# Fitting a two-helix minibinder to a VOC domain protein

Our starting design is a 63-residue minibinder that lays two helices and an N-terminal loop against a VOC domain-containing protein from Intrasporangiaceae.

Target: MFTDVRAVAVGVADTDAAITFFTECLGFEVRMDVPMSATMRWVEVAPHGAATSVALLASNGPPVGIDTGIRFVVDDAAASHARLSAAGVHVDELIVSDYAPPMFDFTDPDGNVYYASQHEG

Starting binder: SYRVPTPAEWAEKNRLARELTARFMAYIDRLEREGLATPAEVERLERRFTAYVLADVLYAPVQ

Computed backbone of the complex, before any changes:
Amino acid sequence: MFTDVRAVAVGVADTDAAITFFTECLGFEVRMDVPMSATMRWVEVAPHGAATSVALLASNGPPVGIDTGIRFVVDDAAASHARLSAAGVHVDELIVSDYAPPMFDFTDPDGNVYYASQHEG
Amino acid sequence: SYRVPTPAEWAEKNRLARELTARFMAYIDRLEREGLATPAEVERLERRFTAYVLADVLYAPVQ
Repeated sequence: MFTDVRAVAVGVADTDAAITFFTECLGFEVRMDVPMSATMRWVEVAPHGAATSVALLASNGPPVGIDTGIRFVVDDAAASHARLSAAGVHVDELIVSDYAPPMFDFTDPDGNVYYASQHEG
Repeated sequence: SYRVPTPAEWAEKNRLARELTARFMAYIDRLEREGLATPAEVERLERRFTAYVLADVLYAPVQ
């Protein structure tokens, strides 16, 4: 049956600006950037070594500026939160509790919302 | 088990995908220039081509 999630898609308004955000602010690598047709550019970015990638779609993709529901894993949520804030990324409050790993949400330049959670190991 | 391609393997996949796309776009341009395909037929060919490149080049396992 199913064994993995190959990719998840987000809608972006400006593909080059989105690539810059994911690479320069989040430290992702670009895995695919192919101009499939005059109206379709296929771009995928991912954390180094990760199996799942994020597809950045400017046309025929999800709506732009939504809560994507995508939850990334980080080694140290407090450190990641501070780093993203210092890089000028819009971040919400870091949430720390006795019942779940630390987490926060952040927003890309197009208004898409993402989540970061500290891994439990 | 799935093995994540290396940066060099991604670069080669992208190079091949871009080469195939350039040839496909030239073919589509010829069809349109010669009046041999409707806009709907072009759209269908583009969707099939995109699916092919994703499945057989970009997402294909590395051996």

Every structure and binding outcome here comes from computation, with no experiment behind it.

The binder sits mainly along the target's strand from R31 to S37. On helix 1, W10, A17 and T21 lie against target side chains, while N14 and R18 hydrogen-bond to the strand's backbone. Helix 2 gathers T50, V53 and L54 around target M36, and adds L58 and Y59 near target M32. The binder's Y2 and V4 reach the target loop around A51.

Each candidate mutates the incumbent, the best design so far, and is compared with it.

## The exposed strand and its methionines

With Y2F/L58F in place, predicted binding falls sharply. The binder's Y2 normally touches target A51, and L58 rests on target M32 and V34, but this candidate cannot be placed reliably. A ring may be too bulky at 58, though the lost hydroxyl at 2 could also matter.

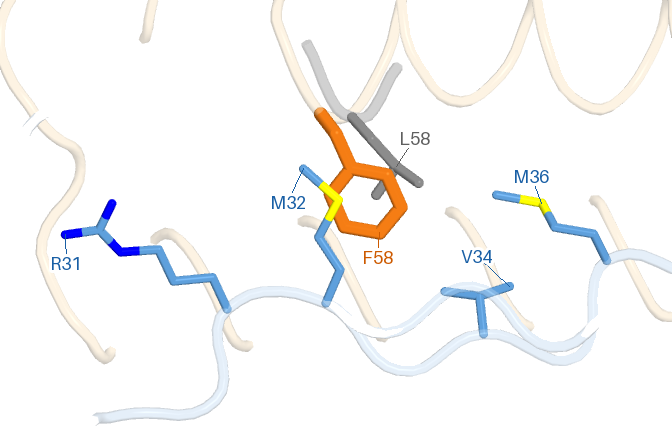
L58F beside target R31, M32, V34 and M36, with the old side chain gray, the new one orange and target residues blue. Throughout, dashed lines are the polar contacts of just the one model drawn; only those that persist from model to model count as bonds in the text.

The W10F/D56N pair enhances predicted affinity. The smaller ring at 10 stays against target R31 and gives up M32, while position 56 loses a negative charge and makes no lasting contact in either form. The contacts don't explain the gain. Both mutations enter the incumbent.

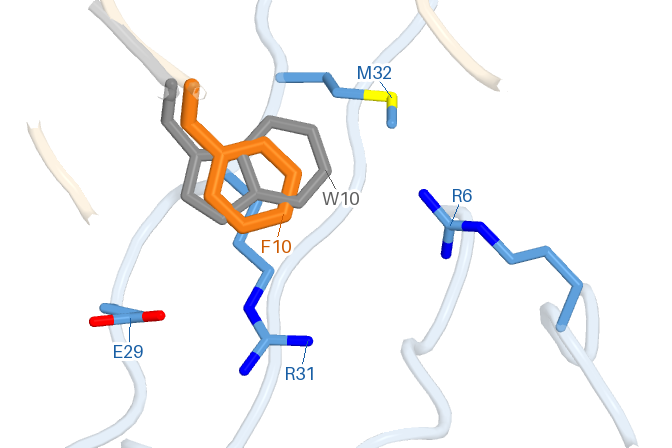
W10F with target R6, E29, R31 and M32.

The binder bearing T21S/F49Y is predicted to stick better than the incumbent. Serine keeps threonine's contact with target M36, and tyrosine settles against that methionine where phenylalanine only grazed it. Elsewhere, the binder's R18 reaches target V34, M25 meets target S37, and E46 hydrogen-bonds to target T39. The pair may seat the helices more snugly, and both mutations carry forward.

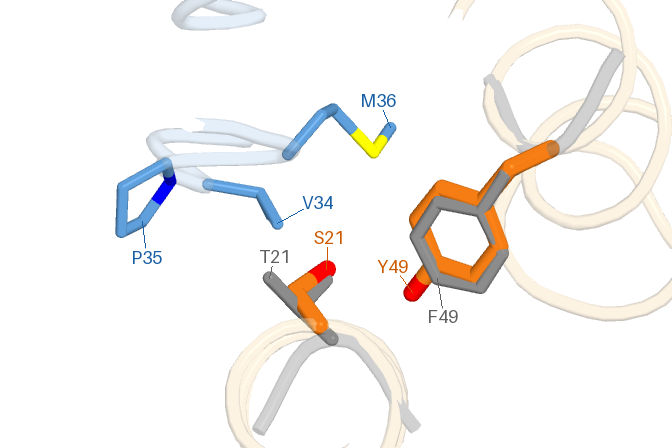
T21S and F49Y near target V34, P35 and M36.

## The ends and middles of the helices

F24Y/Y59M appears to impair binding in the model. The binder's Y59 lies against target R6, M32 and E44 and hydrogen-bonds to E44. Methionine keeps R6 and finds W42, but cannot make that bond, a plausible cost. Position 24 loses its faint touch on target M36 and S37, and the binder's Y2 loses a hydrogen bond to target R6.

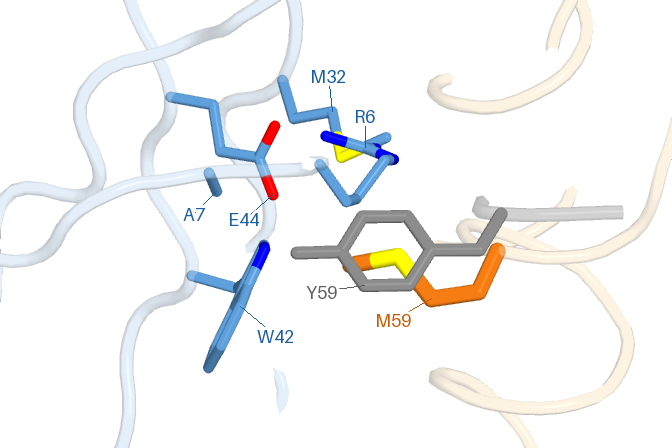
Y59M among target R6, A7, M32, W42 and E44.

As for R18E/S21P, expect much looser binding. No dependable pose emerges, but the chemistry offers two suspects. Glutamate replaces an arginine that bonds to the backbone of target D33, bringing negative charge near an acidic residue. Proline probably distorts helix 1 just where it meets target M36.

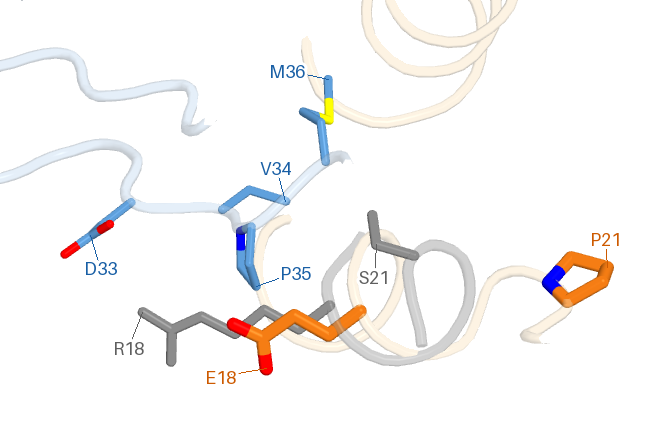
R18E and S21P alongside target D33, V34, P35 and M36.

For V4T/Y59R, predicted affinity is far below the incumbent's. Arginine forms a salt bridge with target E44, but it also puts positive charge close to target R6 and gives up M32. Repulsion may outweigh the bridge. Meanwhile, polar T4 only skims target A51, which valine rested on, and the binder's Y2 lets go of target R6 and A51.

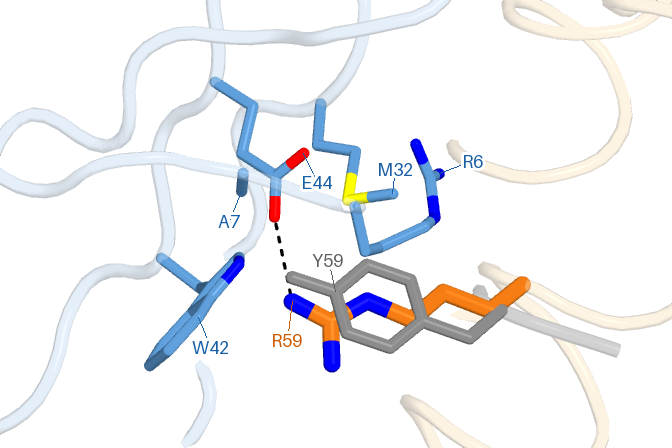
Y59R with target R6, A7, M32, W42 and E44.

With V4I/Y59M, predicted binding drops. Isoleucine keeps target A51 and adds A50, but M59 now touches only target W42, and the bond from binder Y2 to target R6 disappears again. Two weaker candidates sharing Y59M suggest that the tyrosine's ring and hydroxyl are worth keeping.

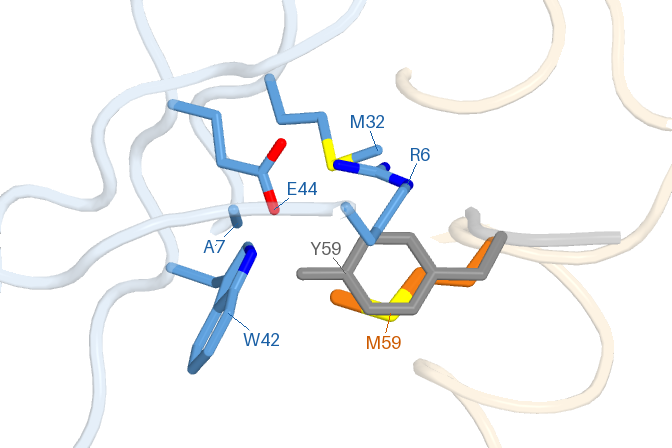
Y59M next to target R6, A7, M32, W42 and E44.

The F24M/L58P combination greatly reduces predicted affinity and leaves the binding pose uncertain. The binder's F24 makes only glancing contact, whereas L58 covers target M32 and V34. Proline would shrink that hydrophobic cover and could disturb the end of helix 2, making it the likelier cause.

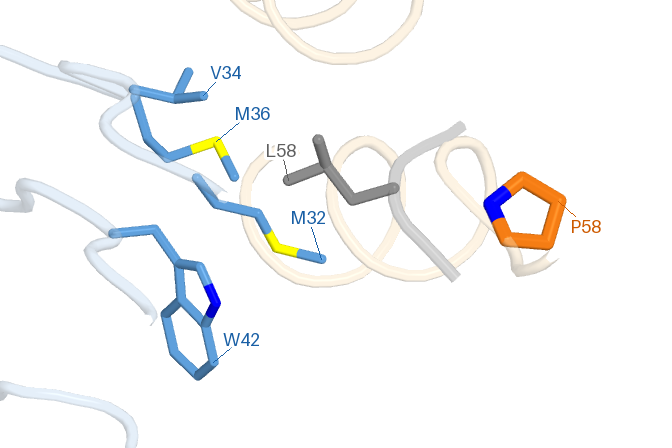
L58P, laid onto the earlier design's pose, with target M32, V34, M36 and W42.

## Around target R31 and the neighbouring surface

The binder carrying V4A/F10Y is expected to hold on less well than the incumbent. Tyrosine lies against target R31 much as phenylalanine does. Alanine, however, loses target A51 and only brushes A50, and the binder's Y2 leaves A51 too. A looser N-terminal loop is one possible explanation.

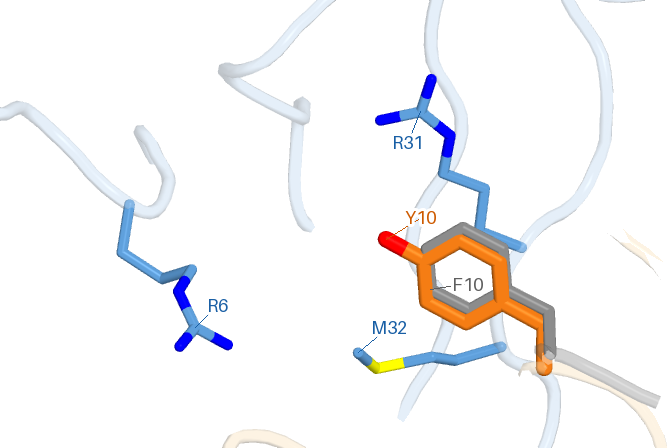
F10Y near target R6, R31 and M32.

R18F/Y59R looks severely damaging to modelled binding. Phenylalanine meets target P35, but drops arginine's contact with V34 and cannot replace its hydrogen bond to the D33 backbone. R59 again pairs with target E44 while sitting close to the like-charged R6, and the binder's E46 loses its bond to target T39. Either mutation could be responsible.

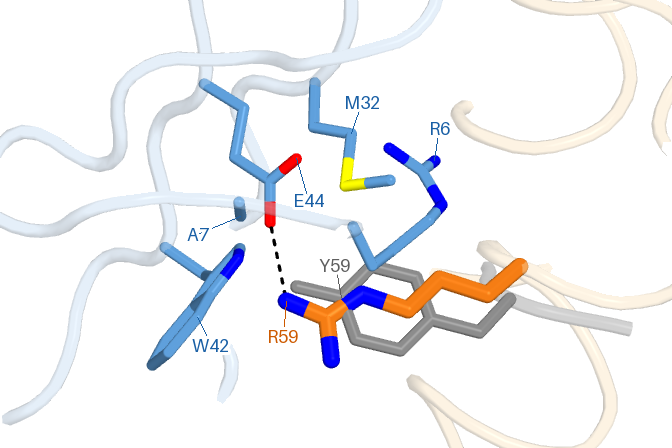
Y59R amid target R6, A7, M32, W42 and E44.

Turning to F10L/S21Q, the prediction is a much weaker grip. Leucine still touches target R31 and glutamine still touches target M36, but other contacts vanish: binder V4 with target A51, R18 with target V34, and E46 with target T39. A longer side chain at 21 may push the helices out of position, or the ring at 10 may be missed.

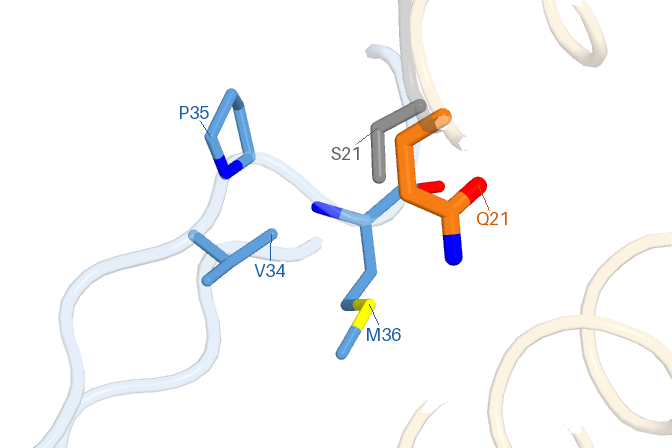
S21Q beside target V34, P35 and M36.

F10Y/A17G has lower predicted affinity than the incumbent. Tyrosine again preserves the contact with target R31, while glycine nearly loses alanine's contact with target V34. Removing that methyl group probably leaves a gap and makes the helix more flexible, though tyrosine could share the blame.

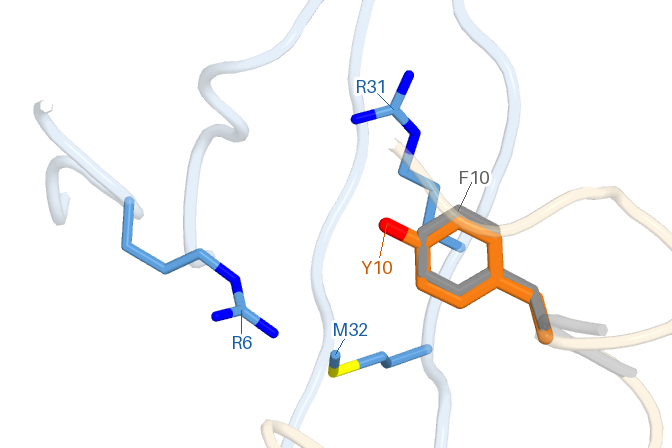
F10Y with target R6, R31 and M32.

Once Y2R/F10W is in place, predicted binding falls. Tryptophan regains target M32, but R2 abandons tyrosine's hydrogen bond to target R6 and its contacts with R6 and A51. The binder's V4 also slips off target A51. Arginine seems a poor partner for another arginine, although this candidate also undoes half of an earlier gain.

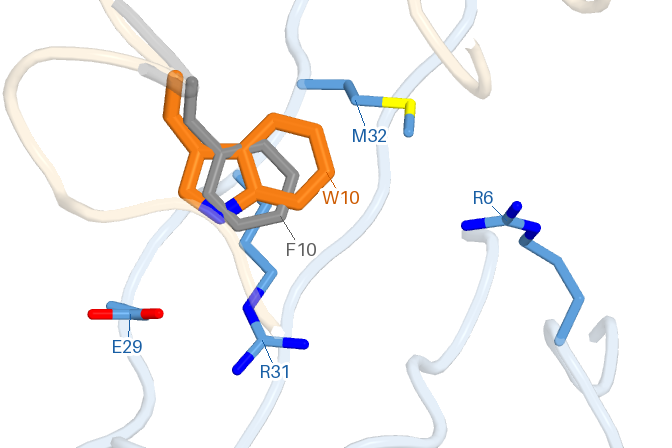
F10W near target R6, E29, R31 and M32.

The F10L/A17E substitutions cut predicted affinity drastically, and the model finds no convincing pose. Glutamate puts a larger, charged group where alanine faces hydrophobic target V34, which is probably a poor fit. Leucine at 10 has now appeared in two steep declines, so it remains a suspect too.

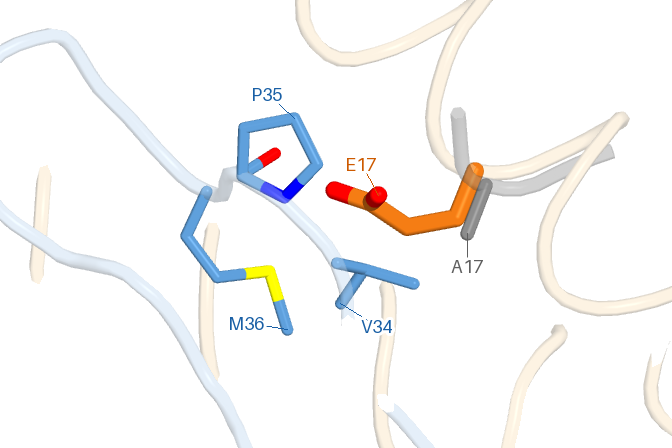
A17E with target V34, P35 and M36.

## Helix 2 along target M36 to T39

The binder with Y49H/Y52W should stick better than the incumbent, according to the prediction. Histidine keeps tyrosine's contact with target M36 and adds a hydrogen bond to its backbone, so one compact ring serves two purposes. Neither residue at 52 holds a contact with the target. The new bond is a plausible explanation, though an indirect effect of tryptophan is possible. Both mutations join the incumbent.

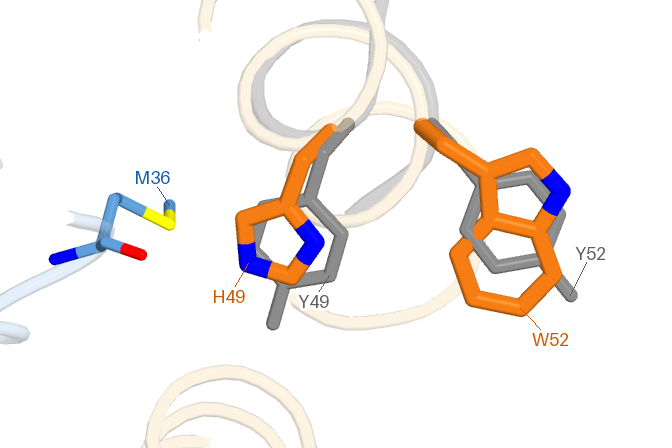
Y49H and Y52W, shown with target M36.

V4F/L54V appears to weaken modelled binding. Phenylalanine keeps target A51 and reaches R31, but the binder's Y2 no longer rests on target R6 and A51. Valine at 54 retains target W42 while losing leucine's contact with M36. Crowding in the loop and thinner cover on the methionine could both contribute.

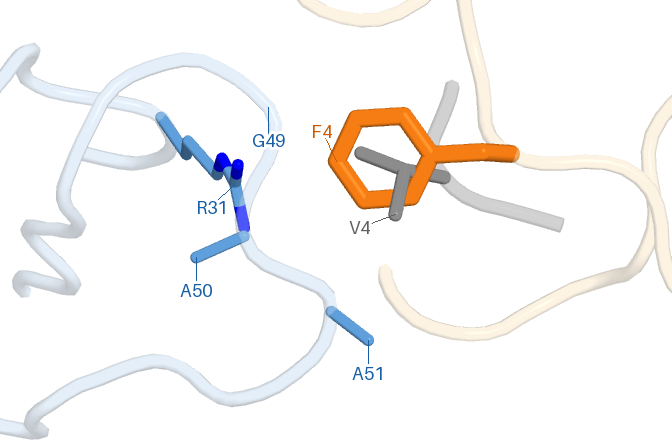
V4F by target R31, G49, A50 and A51.

In the case of F10Q/E46L, predicted binding is looser. Glutamine touches target R31 and M32, but the binder's N14 loses its hydrogen bond to the backbone of target D33. Leucine cannot reproduce glutamate's bond to target T39 and only grazes S37 and T39. The lost polar contacts may account for the decline.

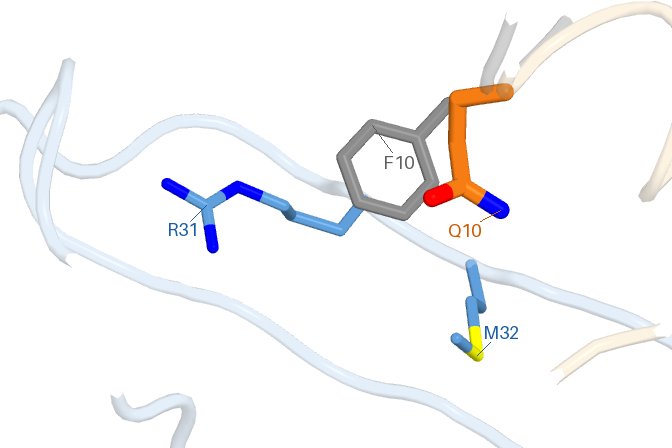
F10Q beside target R31 and M32.

## What this target wants

The best design overall carries W10F/T21S/F49H/Y52W/D56N relative to the start. It is predicted to bind far better, with a confidently modelled interface.

Final binder: SYRVPTPAEFAEKNRLARELSARFMAYIDRLEREGLATPAEVERLERRHTAWVLANVLYAPVQ

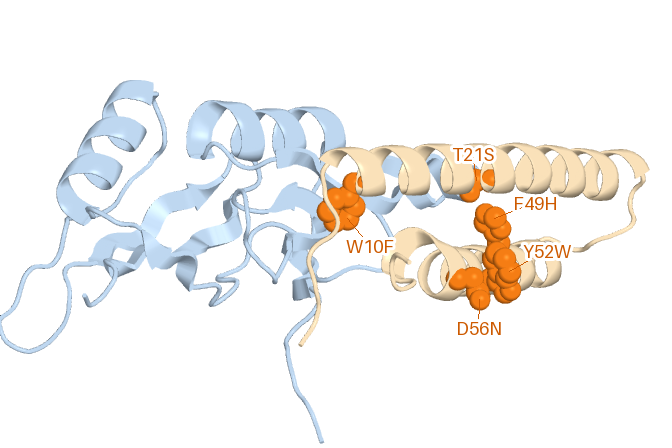
The whole final complex, with the target pale blue, the binder pale orange and side chains that differ from the start as orange spheres.

Mutations always come in pairs here, so preferences at single positions are inferences. The predictions favor surrounding target M36 with a small residue at binder position 21, histidine at 49, and T50, V53 and L54. They also favor alanine at 17 and leucine at 58 against target V34, and phenylalanine at 10 against target R31.

Hydrogen bonds accompany that hydrophobic fit. The binder's N14, R18 and H49 engage the target strand's backbone, and E46 reaches target T39. Tyrosines at 2 and 59 supply both a ring and a hydroxyl around target R6 and E44, while valine at 4 rests on target A51.

The predictions disfavor arginine near target R6, glutamate at binder positions 17 or 18, proline in either helix, and extra bulk at 21 or 58. They lean toward close-fitting side chains that cover the strand's hydrophobic residues while keeping the bonds to its backbone.